The target was a bacterial nucleotidyltransferase substrate binding protein of the HI0074 family.

Target sequence: MKNNTDIRWIQRLDNYNKALSKLTDAVQLDQTKTLSELEKQGLIQSFEYTHELAWKVMKDYFTFQGNTEITGSRDATRQAFKANLIEDGDNWLKMIHNRNLTSHTYNEETSEEIYENIVTIFYPLFVLFQKKMNQLKEKNEE

Starting minibinder sequence: SPFTREQFRVFLSAGATIEKSKDLQDALRAAKIGEEAGKRFGRPVLFRLFRELRKIIEEEIAQ

Co-folded model of the target and the binder:
């Protein structure tokens, strides 16, 4: 237990889990009401933060394995797919595209499309990644 | 093809239950609901995601 807290990718994973929990809260709020524009913007920001942590977990994991040449989120994503850390590499790469949309162009039509992609595709991928990396964390403790 | 509000709610609820559940049997039931919904609603990406979640949860239960 204490030795895992000294390992960088496990520390990053702990932060990812906290970010995903906040995104889950926003997703659950949608089940009880129609989200306001401000609430949708908050959900999108939570997605961006969770995605940032996700690919940083991938990068830190590969550094732990001896691969120090990850150059960014796209490279981390491709290597994570090759290593079976993630399913559906194409939709993981689509997360990068959707983040670029939120950074450069923002309007109600774009927000709704990004929101739909988050709740129907990206959020389940985050949950799957969480469970996969938690399994690897538990194996590292053995 | 467009998602209905009902389809969104099924997948959202399943995912949130899996993430937050402290009971592996509740998480397993939610994964099965998402998997069957993905098949029934013709959403092969979501079907495969919840199938993989189900497999992970089943492995954890077997430990």
């Amino acid at each position: 237990m204490k030795n895992n807290t000294d390992i960088r990718w496990i520390q990053r994973l702990d932060n990812y889990n906290k970010a995903l929990s906040k995104l889950t809260d926003a997703v659950q709020l949608d089940q009880t009401k129609t989200l306001s524009e401000l609430e949708k913007q908050g959900l999108i920001q939570s997605f961006e933060y969770t995605h940032e942590l996700a690919w940083k977990v991938m990068k830190d994991y590969f550094t732990f394995q001896g691969n120090t040449e990850i150059t960014g989120s796209r490279d981390a994503t491709r290597q994570a797919f090759k290593a079976n850390l993630i399913e559906d590499g194409d939709n993981w790469l689509k997360m990068i595209h959707n983040r670029n949309l939120t950074s450069h162009t923002y309007n109600e039509e774009t927000s709704e499309e990004i929101y739909e992609n988050i709740v129907t595709i990206f959020y389940p991928l985050f949950v799957l990644f969480q469970k996969k990396m938690n399994q690897l964390k538990e194996k590292n403790e053995e | 093809s467009p998602f209905t509000r009902e389809q969104f709610r099924v997948f959202l609820s399943a995912g949130a239950t899996i993430e937050k559940s402290k009971d592996l049997q509740d998480a397993l039931r939610a994964a099965k609901i998402g998997e069957e919904a993905g098949k029934r609603f013709g959403r092969p990406v979501l079907f495969r995601l919840f199938r993989e979640l189900r497999k992970i949860i089943e492995e954890e239960i077997a430990q």

All structures and binding outcomes described here were predicted by a model rather than measured.

## Trial 1: L49M

The edit L49M, in the binder's third helix, was predicted to weaken binding greatly relative to the starting design, which served as the reference. The leucine had rested against target P124 and L125, whereas the methionine variant could not be placed with confidence. Methionine is also hydrophobic, but it is unbranched and more flexible, so shape may have mattered here.

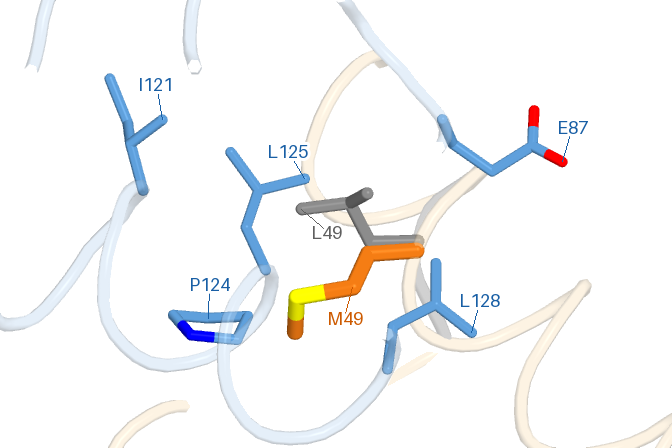
L49M overlaid on the reference pose, with the old side chain in gray, the new one in orange and target residues, including P124, L125 and L128, in blue. The close-ups each come from a single predicted structure, whose polar contacts are dashed; the text goes by what most predictions agree on, which may be fewer bonds.

## Trial 2: G15P

With G15P in its first helix, the binder was far less likely to bind, by the model. The glycine had only grazed target Y123 and V127, and no reliable pose emerged for the variant. Proline lacks the amide hydrogen needed for helical hydrogen bonding, so it probably distorted a helix that carried much of the interface.

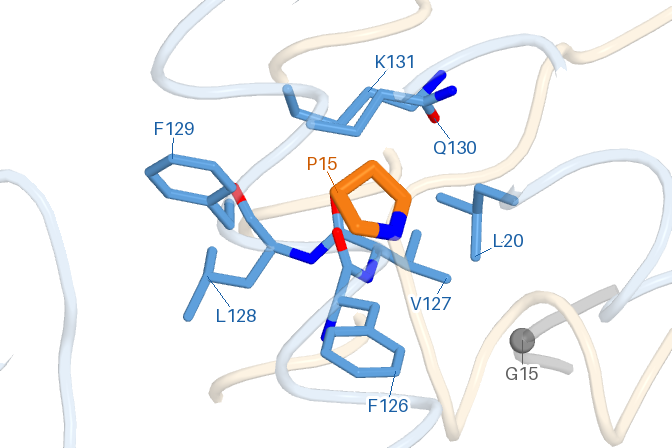
G15P overlaid on the reference pose, near target L20, V127 and K131.

## Trial 3: I18E

The modelled interaction got much weaker with I18E. In the reference, this first-helix isoleucine lay against target V127 and made a backbone hydrogen bond to target K131. The variant's placement was uncertain, but the cost of stripping water from a carboxylate beside valine plausibly outweighed any attraction to the lysine.

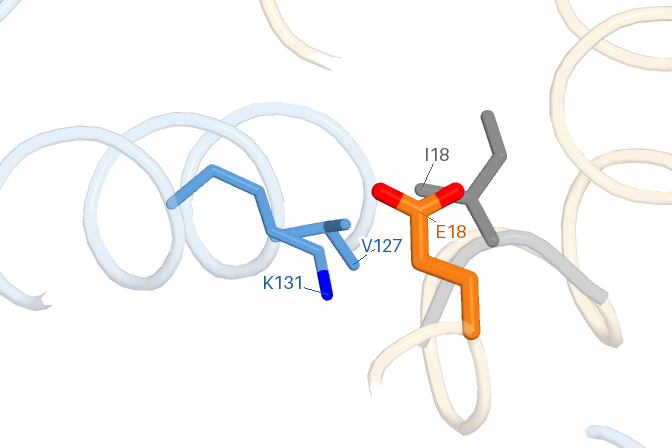
I18E superimposed on the reference, beside target V127 and K131.

## Trial 4: K20Y

K20Y, also in the first helix, was far inferior by the score. The lysine had leaned on target T24 and formed a salt bridge with target D25. Tyrosine offers a broad ring but no positive charge, so lost charge pairing or added bulk could explain why the model found no dependable pose.

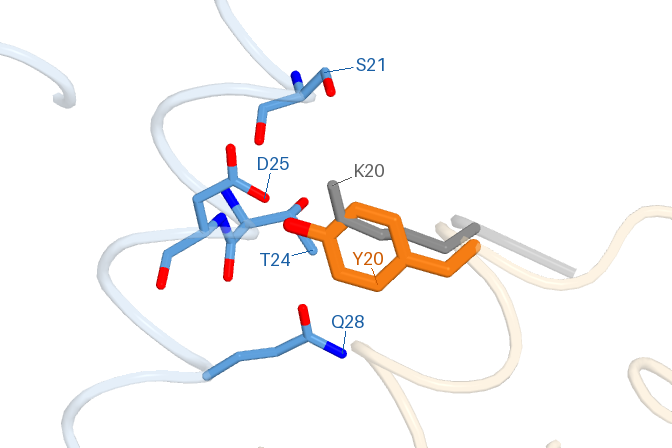
K20Y laid onto the reference pose, with target S21, T24, D25 and Q28.

## Trial 5: K20N

The edit K20N was predicted to weaken binding sharply, and it left the binder's position unresolved. Asparagine is polar but short and neutral, and cannot replace the salt bridge to target D25. Since both a small and a large neutral residue fared badly, the loss of lysine's charge or reach seemed a better explanation than crowding.

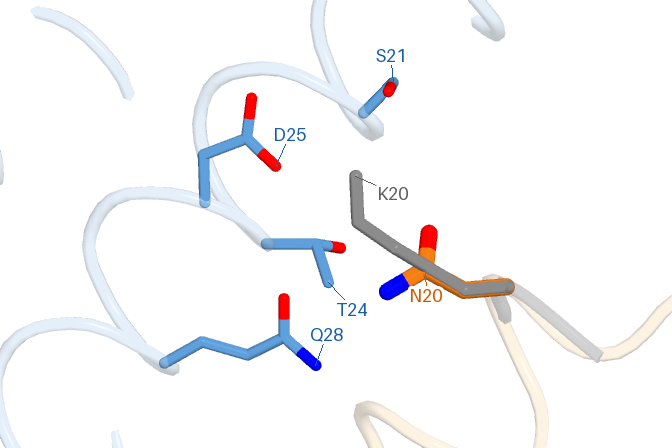
K20N laid onto the reference pose, near target S21, T24 and D25.

## Trial 6: R9T and E19Q

Together, the first-helix edits R9T and E19Q made the design much less likely to bind, by the model. Binder R9 had hydrogen-bonded to the backbone of target Q31, while binder E19 touched target L20 and V127 and hydrogen-bonded to T24. Threonine is shorter and less suited to helices, and glutamine is a weaker hydrogen-bond acceptor than glutamate. With no trustworthy pose and neither edit tested alone, the loss could not be assigned.

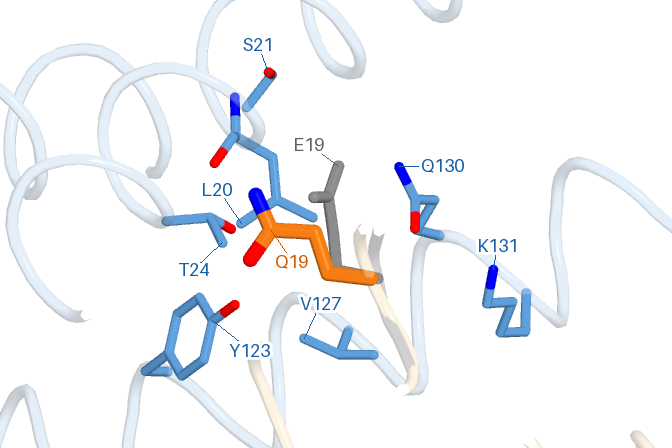
E19Q overlaid on the reference pose, among target L20, T24 and V127.

## Trial 7: F3I and E52F

Pairing F3I with E52F left the modelled interaction far weaker. Binder F3, in the opening loop, had contacted target T120. Binder E52, in the third helix, lay against target L128 and the like-charged E87. Removing that repulsion might have been expected to help, but any benefit was apparently outweighed by a poorly fitting ring at position 52, the loss of one at position 3, or both. The new contacts could not be established.

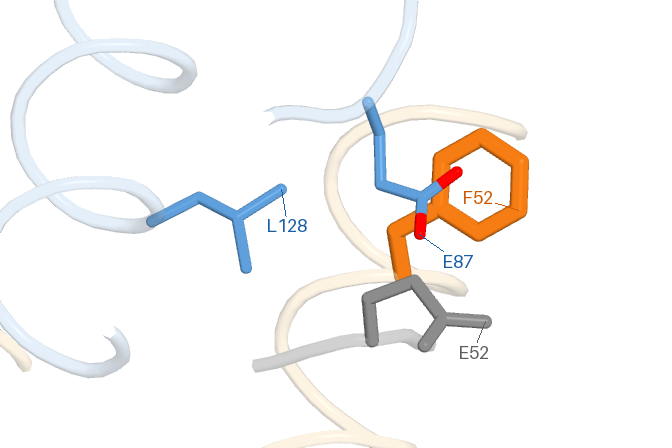
E52F beside target E87 and L128.

## Trial 8: L12Y and E60R

The variant carrying L12Y and E60R was greatly inferior by the score and had no convincing pose. In the binder's first helix, L12 had nestled among target V27, Q31 and V119; in its third, E60 sat near target E138. Arginine should relieve that like-charge pairing, which made crowding by tyrosine a tempting explanation, although the trial did not separate the edits.

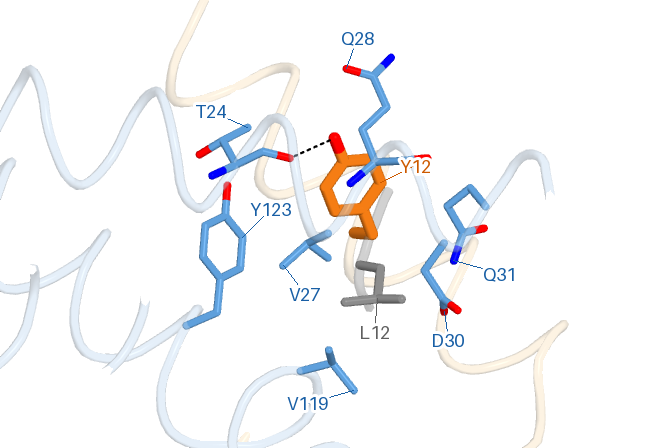
L12Y among target V27, Q31, V119 and Y123.

## Trial 9: K20R and L53Y

K20R and L53Y were jointly predicted to weaken binding severely. Arginine retained the positive charge that binder K20 had presented to target D25, though in a different shape. Tyrosine replaced a third-helix leucine that fitted against target V127, L128 and K131. The model could not settle on a pose, and either edit might have disturbed the fit.

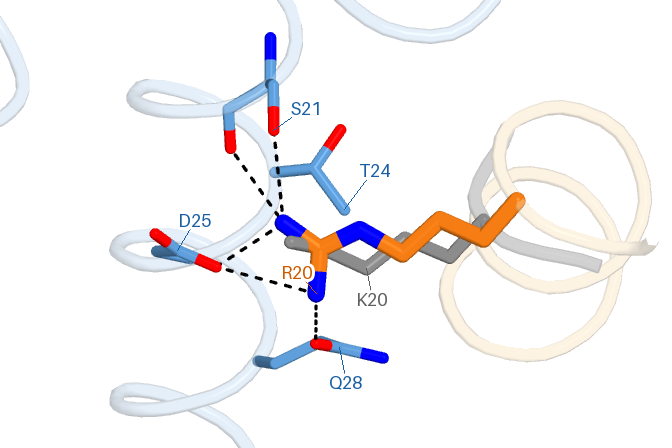
K20R with target S21, T24, D25 and Q28.

## Trial 10: L46R

By the model, L46R made the design far less likely to bind. This third-helix leucine had covered the nonpolar ring of target P124. The variant's contacts were too uncertain to read, but a strongly hydrated guanidinium group was probably a poor substitute in a hydrophobic contact.

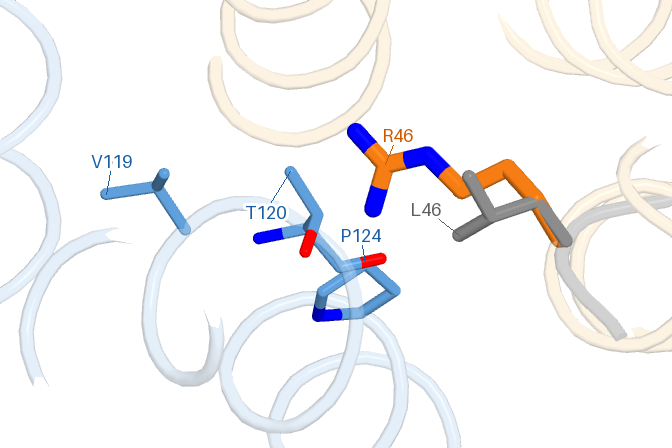
L46R superimposed on the reference, near target V119, T120 and P124.

## Trial 11: I18D

I18D made the modelled interaction much weaker, and no reliable arrangement of the complex was found. Like glutamate before it, aspartate removed the hydrocarbon side chain that had met target V127. Similar results from acids of different lengths suggested that the difficulty lay in charge or lost nonpolar surface rather than reach.

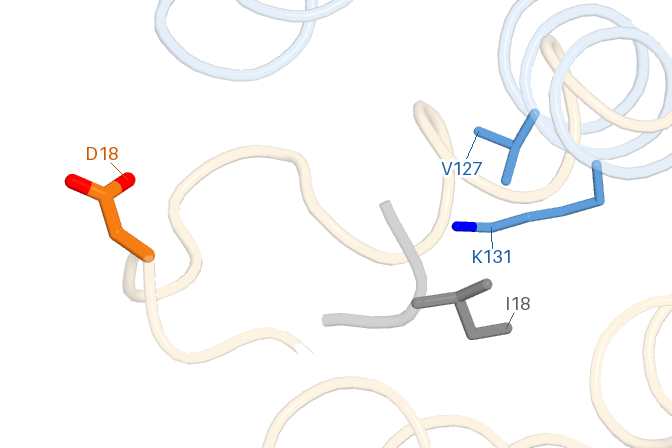
I18D overlaid on the reference pose, beside target V127 and K131.

## Trial 12: L53Y

On its own, L53Y was far inferior by the score. The variant could not be positioned confidently, but the space that leucine occupied between target V127, L128 and K131 may not have accommodated a rigid ring with a hydroxyl group. This edit was sufficient to account for the loss in trial 9, leaving the effect of K20R unknown. The starting design remained the reference.

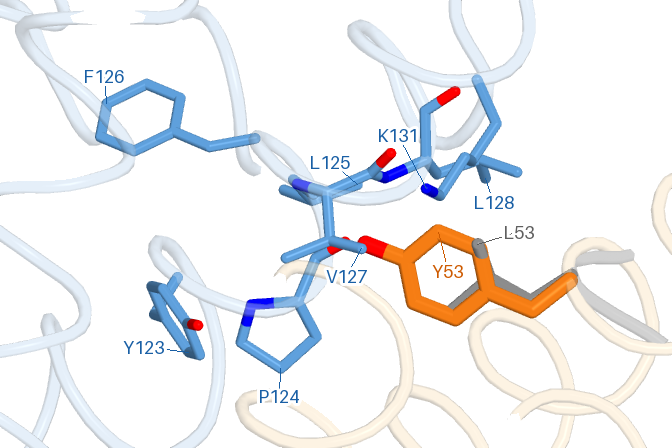
L53Y laid onto the reference pose, with target V127, L128 and K131.

## Trial 13: R9Y

The first-helix edit R9Y was predicted to strengthen binding greatly, and the variant became the reference. Where arginine had hydrogen-bonded to the backbone of target Q31, tyrosine packed against that residue. Elsewhere, binder K20 gained a hydrogen bond to the backbone of target S21, and binder L49 reached target L128. A flat ring can cover a glutamine while giving up less flexibility than arginine, which may have helped both contacting helices to settle.

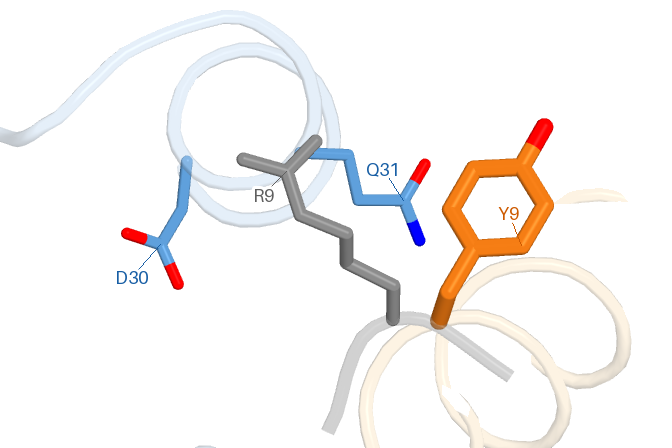
R9Y beside target D30 and Q31.

## Trial 14: L12A and E60L

Adding L12A and E60L to the new reference made the design much less likely to bind, by the model. Binder L12 had contacted target V27, Q31 and V119, with a backbone hydrogen bond to Q31, and binder E60 still lay near target E138. Alanine would leave much of the leucine's space empty, a plausible cause of the loss. However, the pose was undetermined, and a contribution from E60L could not be excluded.

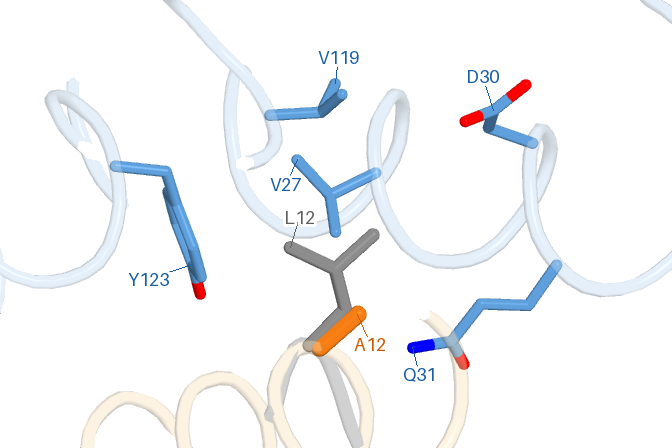
L12A overlaid on the reference pose, among target V27, Q31 and V119.

## Trial 15: L49I

With L49I the modelled interaction got much stronger, and the edit was carried forward alongside R9Y. Isoleucine touched the same target residues as leucine, P124, L125 and L128, so the contacts alone did not explain the gain. Branching closer to the backbone may have given a snugger, less mobile fit. That reading agreed with the poor result for flexible methionine, although L49M was tested before R9Y was present.

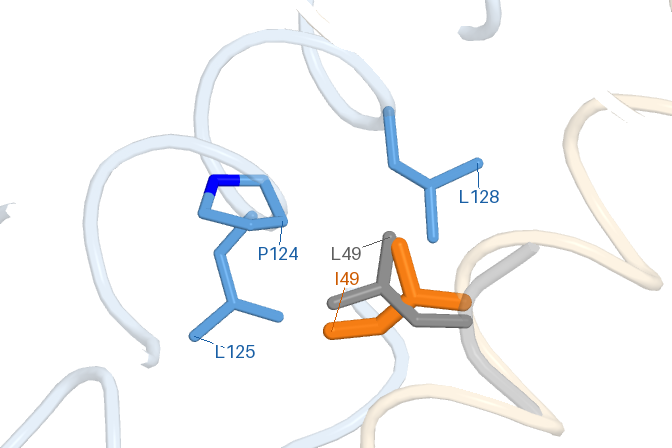
L49I against target P124, L125 and L128.

## Trial 16: F8K and A27Q

The combination of F8K and A27Q was superior by the score, and both edits entered the reference. In the binder's first helix, K8 preserved the phenylalanine's contact with target T120 and added a salt bridge to target E116. In the second helix, where alanine had made no lasting contact, Q27 hydrogen-bonded to target K131. Binder E60 also gained a salt bridge to that lysine, while binder E19 lost a hydrogen bond to target Q130. The new polar pairings presumably outweighed the loss, but neither edit could be credited alone.

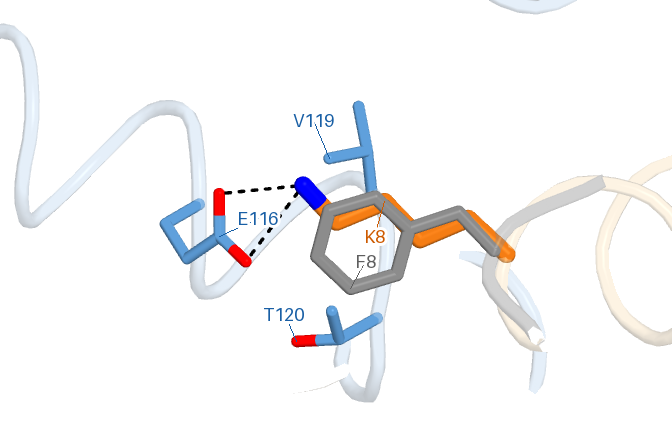
F8K with target E116, V119 and T120.

## Trial 17: K8S and K20L

K8S with K20L was predicted to weaken binding drastically, and neither was retained. Binder K8 had paired with target E116 and touched T120, while binder K20 had paired with target D25, rested on T24 and hydrogen-bonded to the side chain and backbone of S21. The variant had no credible pose. Losing both salt bridges was a likely cause, consistent with the earlier neutral replacements at position 20, though each edit's share was unknown.

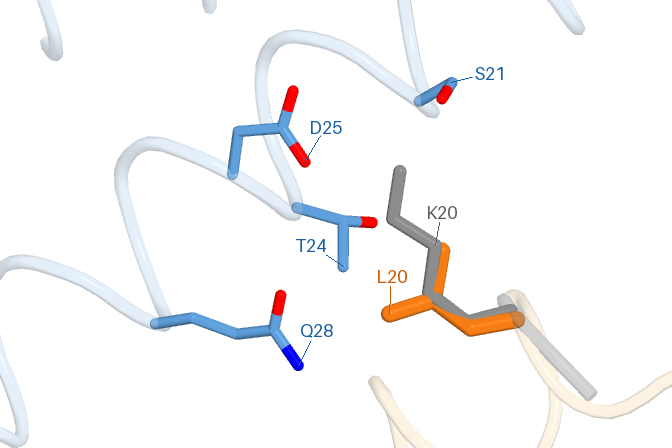
K20L superimposed on the reference, near target S21, T24 and D25.

## Trial 18: S13A

After S13A, the design was about as likely to bind as before, by the model, and the reference was kept. The first-helix serine had hydrogen-bonded to target Q31, which alanine merely brushed, while binder Y9 regained packing against that glutamine. Either this packing compensated, or the hydrogen bond was worth little in competition with water.

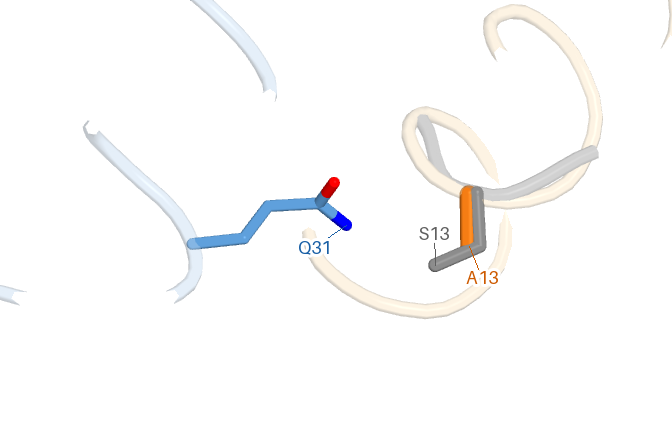
S13A beside target Q31.

## The final design and the target's preferences

The best design overall was the reference established in trial 16. It carried F8K, R9Y, A27Q and L49I, had a confidently modelled interface, and was far superior to the starting design by the score.

Final sequence: SPFTREQKYVFLSAGATIEKSKDLQDQLRAAKIGEEAGKRFGRPVLFRIFRELRKIIEEEIAQ

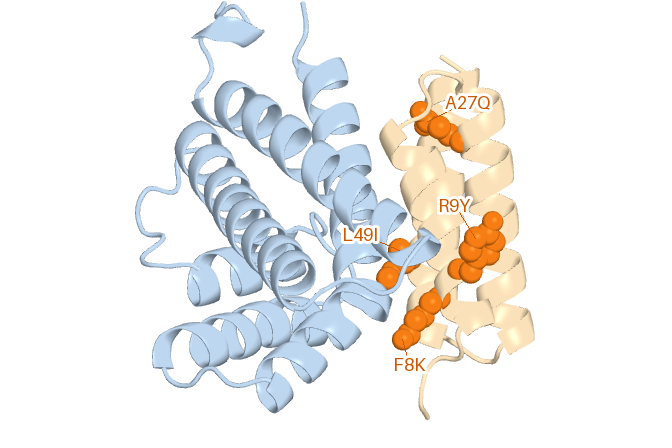
The whole final complex, with the target in pale blue, the binder in pale orange and the side chains that differ from the start as orange spheres.

The predictions favored a hydrophobic center built from branched aliphatic side chains on the binder's first and third helices. Binder L12 met target V27 and V119, binder I18 and L53 met target V127, and binder L46 and I49 covered the area around target P124. Shape appeared to matter as much as hydrophobicity, with isoleucine preferred to leucine at position 49 and leucine to methionine.

Around that center, the model favored tyrosine at binder position 9 beside target Q31, and lysine at position 20 opposite target D25. Lysine at position 8 and glutamine at position 27, facing target E116 and K131 respectively, were favored as a pair. Position 13 accepted either serine or alanine.

The predictions argued against proline at binder position 15, acids at 18, neutral replacements at 20, arginine at 46 and tyrosine at 53. On the less direct evidence of paired edits, they also favored leaving binder L12 neither enlarged nor shortened.